# Mutating a minibinder against a Thalassotalea STAS/SEC14 domain-containing protein

The target was a STAS/SEC14 domain-containing protein from Thalassotalea.

Target sequence: MLNVTLQPNYGVVIFELDGQLSVQDFIHAAHKIDPYIDHAGGLKGGLVCVLGWPVWESFAAFSQHLAFIRNHHHHMAKVAIVSNSTSFKLFAPIYGTSLQCQIKCFAIDAIESGKDWILAD

Starting minibinder: SELTKEEKKILKRIFKKVGKFAKKVEDGDYNEKSFQKFLKDVAKDIKEYYKESGLEGDDKEYRIVAGLLLIPFVNFGDSFKKKLIKQLQ

Predicted structure:
């Protein structure tokens, strides 16, 4: 499941990942954030909360995830990953230097620190 | 702190496999079966990397991370791969 909460007053989107990810999950996410991006010109950042390890329902769901990232990464200046997984801590900084956005990891109990980091100048 | 020689070796092996499969994805030369085989194969190396780093995950975590590592290789191509591999020098 992918839950999307848009906070338009801050220009922040919150993604909550838990369990199976479907094609429709990513279509719904795009439908929710695209009107804001079109109106505002982009997002200050995205907060990605990994609540339980997601599993792509199918290769089609994985392909939709690829398309979602391709179409949206340049509209987010910062991405905060909130997870207790060391994999994100190990890989996100390495990947961040090759992307046009900053990526930083926070512990699952530090969601507000992730949001504060996105909003910092 | 800094990556050990063995950690770098495992990461280079991971990114070589990810890059090779990313090219198959770009060329349209893949299916559900080859995707699942890729996830399983790279998950073994991710588990090895965790163990070498003194860390422990689970099999679901390793497979999901394999797929997450694939996304930027497919989306951003050879320039991303070159930058990533250079960091392991």
């Amino acid at each position: 499941m992918l839950n999307v909460t848009l906070q338009p007053n801050y220009g922040v989107v919150i993604f909550e990942l838990d369990g199976q990810l479907s094609v429709q999950d990513f279509i719904h996410a795009a439908h929710k954030i695209d009107p804001y991006i079109d109106h505002a010109g982009g997002l200050k950042g995205g907060l990605v909360c990994v609540l339980g390890w997601p599993v792509w329902e199918s290769f089609a769901a994985f392909s939709q995830h690829l398309a979602f990232i391709r179409n949206h990464h340049h509209h987010m200046a910062k991405v905060a990953i909130v997870s207790n997984s060391t994999s994100f801590k190990l890989f996100a900084p390495i990947y961040g230097t090759s992307l046009q956005c900053q990526i930083k990891c926070f512990a699952i109990d530090a969601i507000e620190s992730g949001k504060d980091w996105i909003l910092a100048d | 702190s800094e990556l050990t020689k063995e950690e770098k070796k495992i990461l280079k092996r991971i990114f070589k496999k990810v890059g090779k499969f990313a090219k198959k994805v770009e060329d349209g030369d893949y299916n559900e079966k080859s995707f699942q085989k890729f996830l399983k194969d790279v998950a073994k190396d991710i588990k090895e990397y965790y163990k070498e780093s003194g860390l422990e995950g689970d099999d679901k975590e390793y497979r999901i991370v394999a797929g997450l590592l694939l996304i930027p290789f497919v989306n951003f191509g050879d320039s991303f791969k070159k930058k990533l591999i250079k960091q392991l020098q």

All structures and binding effects here came from computation rather than measurement.

## Phe35→Val

Binder Phe35, in helix 2, rested against target Phe59 and Phe62. Phe35→Val was evaluated for its effect on binding, and the prediction was unfavorable. The mutant could not be placed reliably on the target. A short, β-branched side chain probably could not replace a ring in this aromatic cluster. The starting design remained the parent, the best design so far and the base for the next mutation.

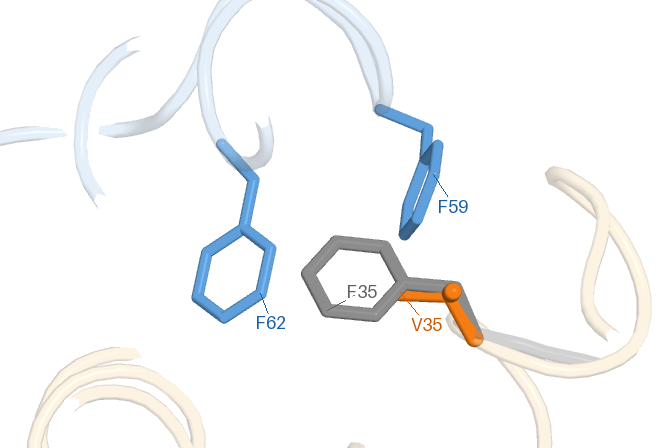
Phe35→Val laid onto the parent's pose, with the old side chain gray, the new one orange, and target Phe59 and Phe62 blue. Only one of the repeated predictions is pictured each time, with dashes for its possible hydrogen bonds; the text goes by what most predictions agree on, which may be fewer bonds.

## Glu61→Phe

In binder helix 3, Glu61 lay against target Trp53 and hydrogen-bonded to target Ser85 and Ser87. The Glu61→Phe form was predicted to perform far worse than the parent and was dropped. No trustworthy complex emerged. Phenylalanine cannot make those hydrogen bonds, and its bulk may have suited this partly polar site poorly.

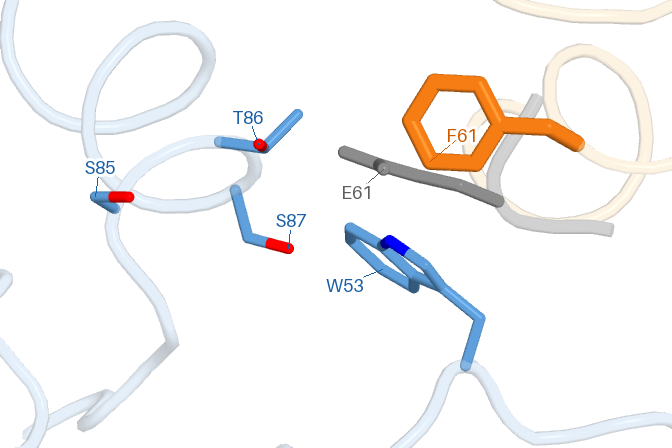
Glu61→Phe beside target Trp53, Ser85, Thr86 and Ser87.

## Arg63→Val

Binder Arg63, in helix 3, only grazed target Trp56. Bearing Arg63→Val, the binder was expected to bind less strongly, so arginine stayed. The mutant's position on the target was uncertain, and so faint an original contact did not explain the loss. Valine's weaker preference for helices may have contributed.

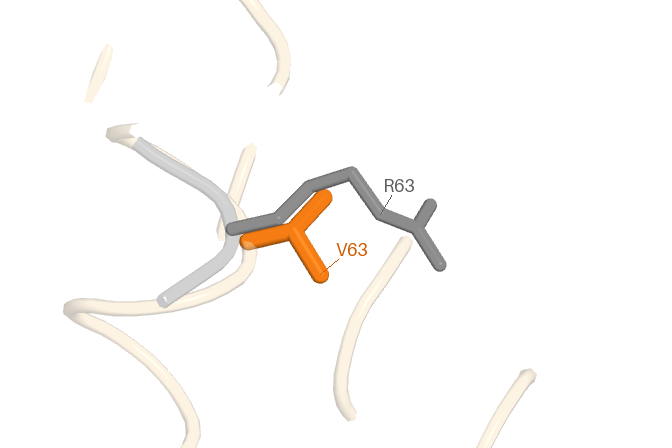
Arg63→Val, with no target residue near enough to be drawn.

## Phe35→Ile

Isoleucine replaced the binder's helix 2 ring that met target Phe59 and Phe62. The modelled complex with the Phe35→Ile mutant was far less tight than the parent's, and the mutation was discarded. It had no well-defined binding geometry. Isoleucine is larger than valine yet fared worse, suggesting that the site depended on phenylalanine's flat shape or tolerated β-branching poorly.

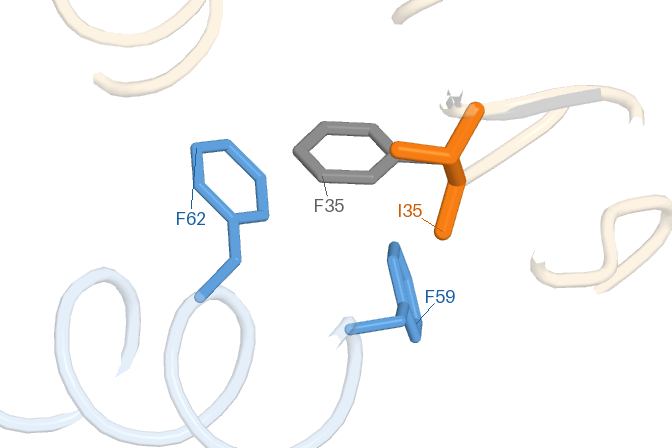
Phe35→Ile laid onto the parent's pose, with target Phe59 and Phe62.

## Asn75→Asp

Binder Asn75, in helix 3, touched target Arg70 and hydrogen-bonded to it. The prediction flagged Asn75→Asp as probably looser than the parent, which was kept. Although aspartate could in principle form a salt bridge with arginine, no dependable arrangement was found. Losing the amide's hydrogen-bond donor, or placing a charge beside a hydrophobic surface, may have cost more than such a pairing offered.

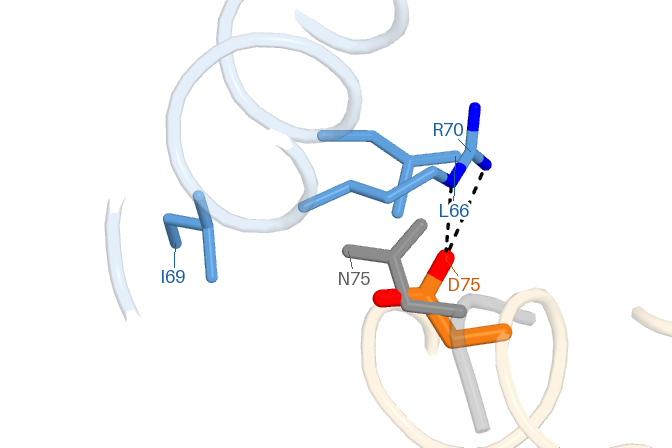
Asn75→Asp near target Leu66, Ile69 and Arg70.

## Ile64→Thr

Ile64, in binder helix 3, sat against target Trp53, Pro54 and Trp56. Where Ile64→Thr was made, predicted affinity climbed. Threonine still touched Trp53 and Pro54 and added a hydrogen bond to the Pro54 backbone. It probably helped by keeping a β-branched shape while offering a hydroxyl to a polar backbone group in this target loop. The mutant became the parent.

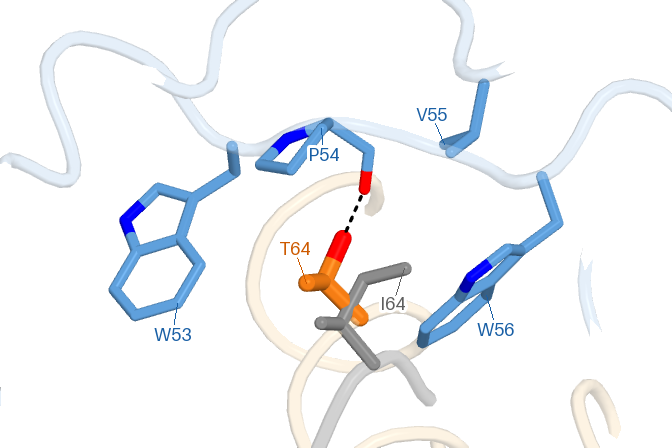
Ile64→Thr with target Trp53, Pro54, Val55 and Trp56.

## Leu70→Phe

Binder Leu70, in helix 3, contacted target Phe62. When Leu70→Phe was evaluated for binding, the computed call was strongly unfavorable, and leucine was retained. The new contacts could not be read with confidence. Binder Phe35 and Ile71 also converged on target Phe62, so there may have been no room for another rigid ring.

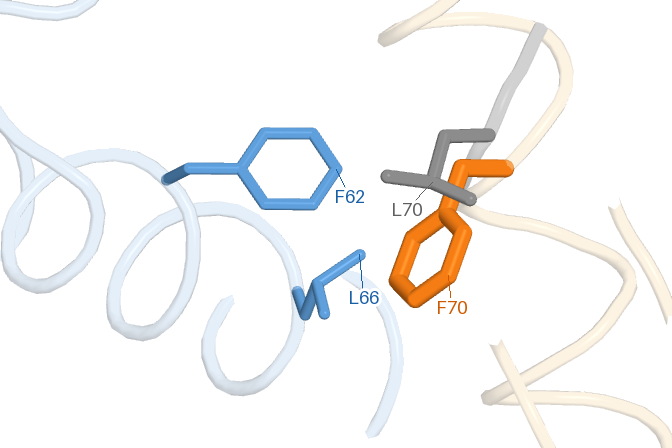
Leu70→Phe beside target Phe62 and Leu66.

## Val74→Leu

Val74, further along binder helix 3, touched target Leu66. The Val74→Leu form performed on a par with the parent in the prediction. Leucine reached target Phe62 as well as Leu66. Binder Asn75 also gained contact with Leu66, and binder Glu61 a hydrogen bond to target Ser85, while binder Leu68 lost target Phe88. The larger side chain seemed to fit without net benefit, and it was not carried forward.

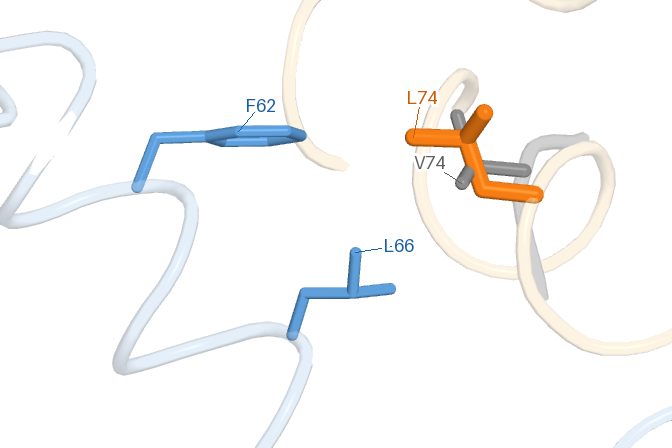
Val74→Leu with target Phe62 and Leu66.

## Leu84→Val

Binder Leu84, in helix 4, leaned on target Ile94. Bearing Leu84→Val, the binder was predicted to bind more strongly. Valine itself made no lasting contact with the target. However, binder Phe15 picked up target Ile94, binder Val65 met target Phe91, and binder Glu61 hydrogen-bonded to target Ser85. The benefit was probably indirect, with a smaller side chain letting the surrounding surfaces settle together. This mutant, which also carried Thr64, became the parent.

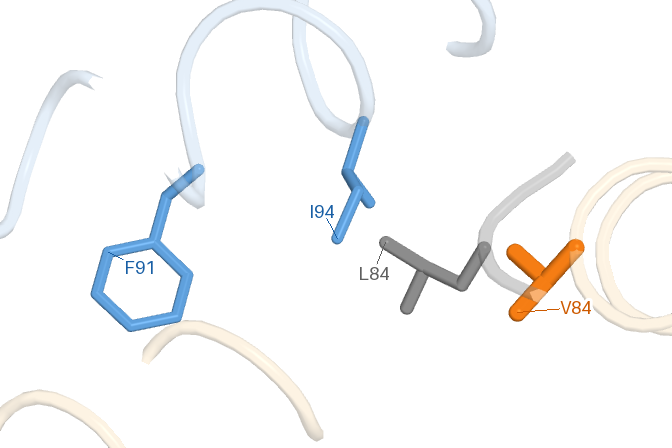
Leu84→Val near target Phe91 and Ile94.

## Val65→Ser

In binder helix 3, Val65 met target Trp53 and Phe91. The modelled complex with the Val65→Ser mutant was about as tight as the parent's. Serine only brushed target Trp53 and Leu90. Binder Tyr50 traded its contact and hydrogen bond with target Ser87 for contact with Thr86, and binder Glu61 lost its bond to target Ser85. These losses did not explain the even result, though valine's packing may have contributed little. The parent was unchanged.

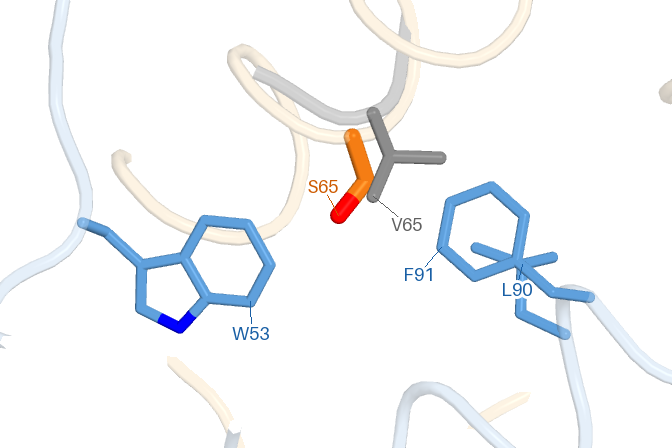
Val65→Ser with target Trp53, Leu90 and Phe91.

## Lys83→Ser

Binder Lys83, in helix 4, lay against target Thr97. Lys83→Ser was flagged in the prediction as probably looser than the parent and was set aside. Serine kept no consistent hold on the target. Binder Val84 gained target Ile94, but binder Phe76 lost target Ser98 and binder Glu61 lost its hydrogen bond to target Ser87. Lysine's long side chain may have supported this edge of the interface, and serine is also less suited to a helix.

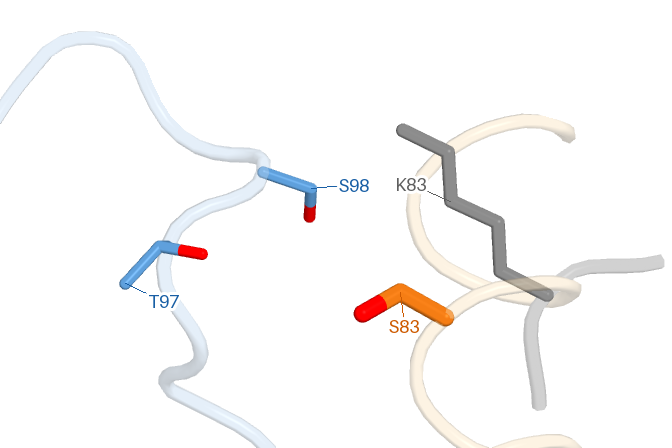
Lys83→Ser beside target Thr97 and Ser98.

## Asn75→Gly

In the current parent, Asn75 of helix 3 touched target Arg70 and hydrogen-bonded to both Arg70 and the target's Leu66 backbone. With Asn75→Gly, computed affinity fell sharply, so asparagine stayed. Glycine merely skimmed target Arg70 and His73, and a new contact between binder Leu55 and target Leu90 did not compensate. Glycine may have loosened the helix, but together with the aspartate result, the loss pointed to an amide that could both donate and accept hydrogen bonds.

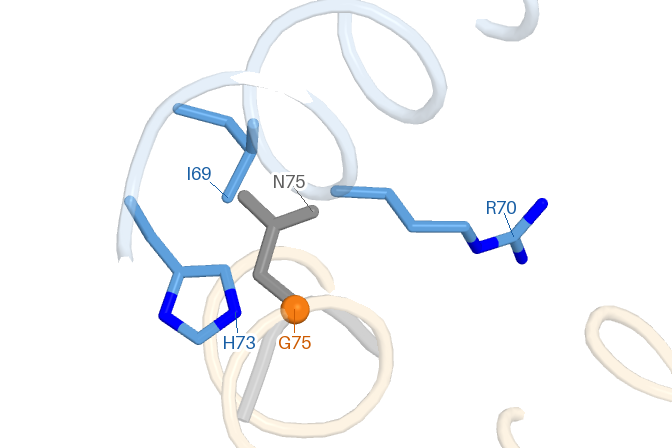
Asn75→Gly, with the parent laid onto the mutant's pose, near target Ile69, Arg70 and His73.

## Tyr30→Met

Tyr30, in a binder loop, rested on target Phe59. Tyr30→Met was assessed for its effect on binding, and the predicted call was neutral. Methionine touched the same target ring, which suggested that a flexible hydrophobic chain could stand in for tyrosine and that the hydroxyl added little. The parent kept Tyr30.

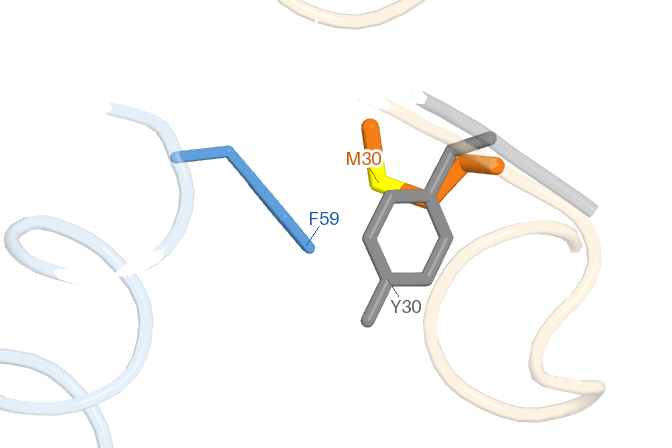
Tyr30→Met beside target Phe59.

## Phe80→Leu

Binder Phe80, in helix 4, contacted target Ile94 and Ser98. The Phe80→Leu form was computed to perform about as well as the parent. Leucine held on to Ile94 but not Ser98, so the hydrophobic contact probably mattered more than the ring itself. The mutation was not adopted.

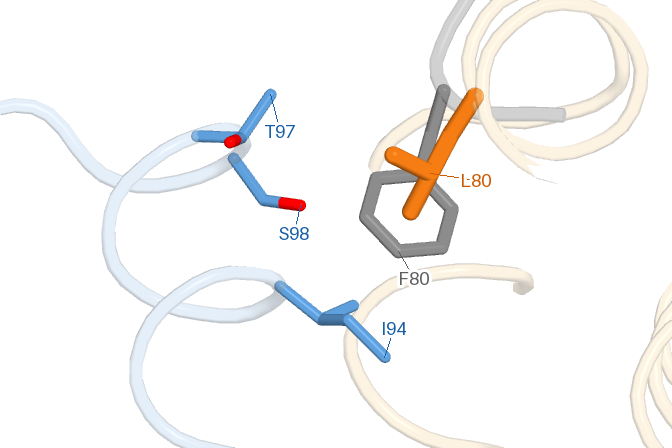
Phe80→Leu with target Ile94, Thr97 and Ser98.

## Glu32→Ile

Glu32, in binder helix 2, lay against target Phe59 and hydrogen-bonded to its backbone. Carrying Glu32→Ile, the binder was predicted to bind less strongly, and glutamate was kept. Isoleucine still touched Phe59 but could not make the bond. Binder Val65, Asn75 and Phe76 gained target Leu90, Ile69 and Ile103, respectively, while binder Tyr50 and Glu61 lost their hydrogen bonds to target Ser87 and Ser85. The added packing apparently did not offset the polar losses.

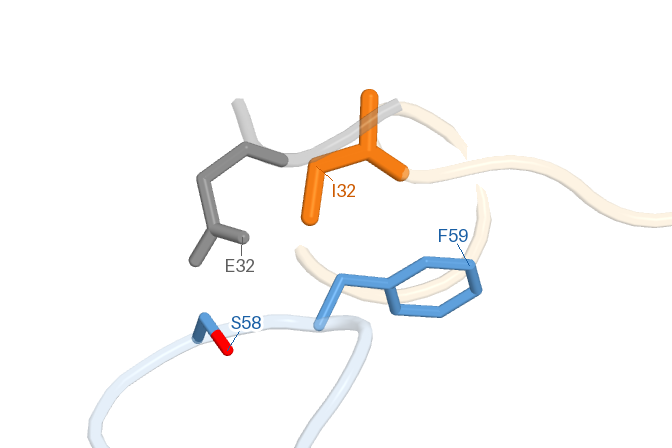
Glu32→Ile beside target Ser58 and Phe59.

## Gly67→Phe

Binder Gly67, in helix 3, made only glancing contact with target Trp56 and Phe62. The complex with the Gly67→Phe mutant was predicted to be much less tight than the parent's, and the mutation was rejected. No convincing binding mode was found. The absence of a side chain probably let the helix approach the target closely, leaving no space for a ring.

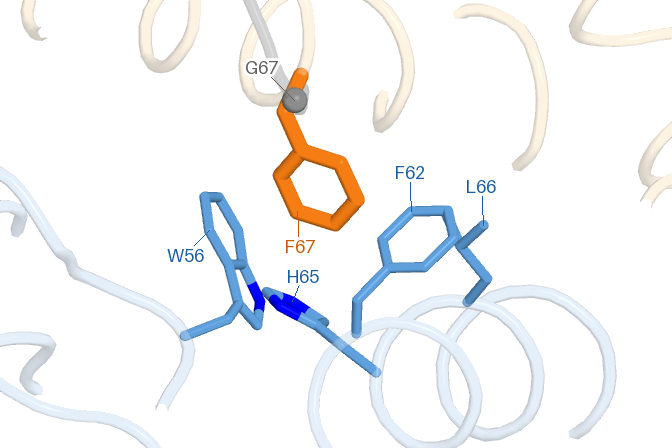
Gly67→Phe among target Trp56, Phe62, His65 and Leu66.

## Phe15→Trp

Phe15, in binder helix 1, touched target Ile94. The calculation flagged Phe15→Trp as probably looser than the parent, so phenylalanine remained. Tryptophan met target Pro93 instead, as did binder Gln87. Binder Tyr50 lost its hydrogen bond to target Ser87, and binder Glu61 lost those to Ser85 and Ser87. The larger ring may have nudged the binder into a poorer fit.

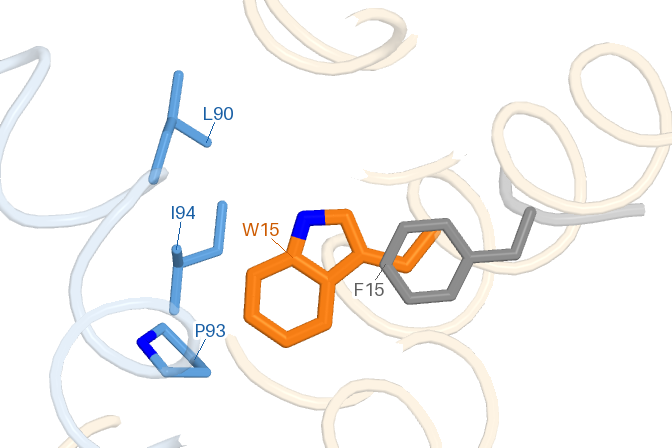
Phe15→Trp near target Leu90, Pro93 and Ile94.

## Tyr30→Trp

Tryptophan replaced the binder loop tyrosine that contacted target Phe59. Where Tyr30→Trp was made, modelled affinity rose. Tryptophan spanned target Phe59, Phe62 and Leu66, and binder Phe15, Val65 and Leu68 gained target Pro93, Leu90 and Trp53, respectively. Binder Glu32 lost its hydrogen bond to the target's Phe59 backbone, and binder Glu61 lost both serine bonds. The broad indole covered more hydrophobic surface than tyrosine or methionine, which probably outweighed those losses. The mutation was kept.

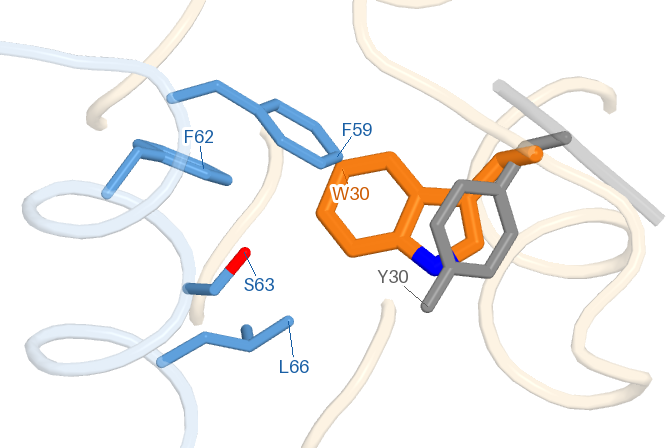
Tyr30→Trp, with the parent laid onto the mutant's pose, beside target Phe59, Phe62, Ser63 and Leu66.

## Tyr30→Trp + Ile64→Thr + Leu84→Val

The best design carried these three mutations. It was predicted to bind far better than the starting design, and its interface was modelled with confidence.

Final minibinder: SELTKEEKKILKRIFKKVGKFAKKVEDGDWNEKSFQKFLKDVAKDIKEYYKESGLEGDDKEYRTVAGLLLIPFVNFGDSFKKKVIKQLQ

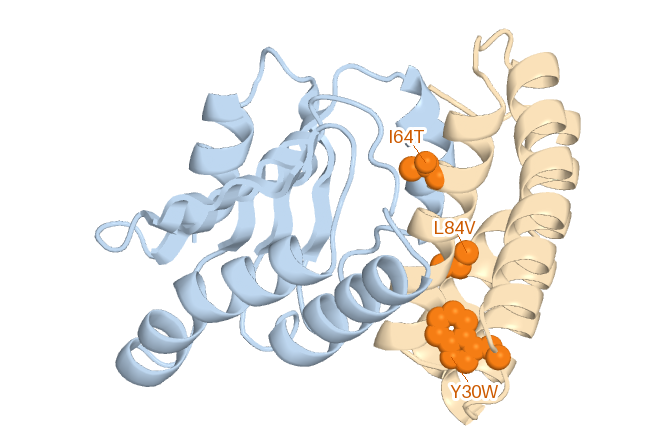
The final complex, with the target pale blue, the binder pale orange, and the side chains from Tyr30→Trp + Ile64→Thr + Leu84→Val as orange spheres.

The predictions favored broad hydrophobic coverage of target Phe59, Phe62 and Leu66, supplied by binder Trp30, Phe35 and Leu70, with valine or leucine at 74. Binder Leu68, Leu69, Ile71 and Phe76 extended the helix 3 interface, although they were never varied.

Polar groups were favored where they could reach the target backbone: binder Thr64 at target Pro54, and binder Asn75 at target Leu66. Glutamate was preferred to the hydrophobic replacements tried at binder positions 32 and 61, but its original hydrogen bonds seemed dispensable. The final design lacked them, and its Glu61 bonded to target Trp53 instead.

Along the target surface from Pro93 to Ser98, the predictions favored binder Phe15 over tryptophan, Lys83 over serine and Val84 over leucine, while position 80 accepted phenylalanine or leucine. They disfavored phenylalanine at binder positions 61, 67 and 70, β-branched residues at 35, valine at 63, and aspartate or glycine at 75. Added bulk was predicted to help only at position 30, where a loop residue could spread across the target's hydrophobic patch.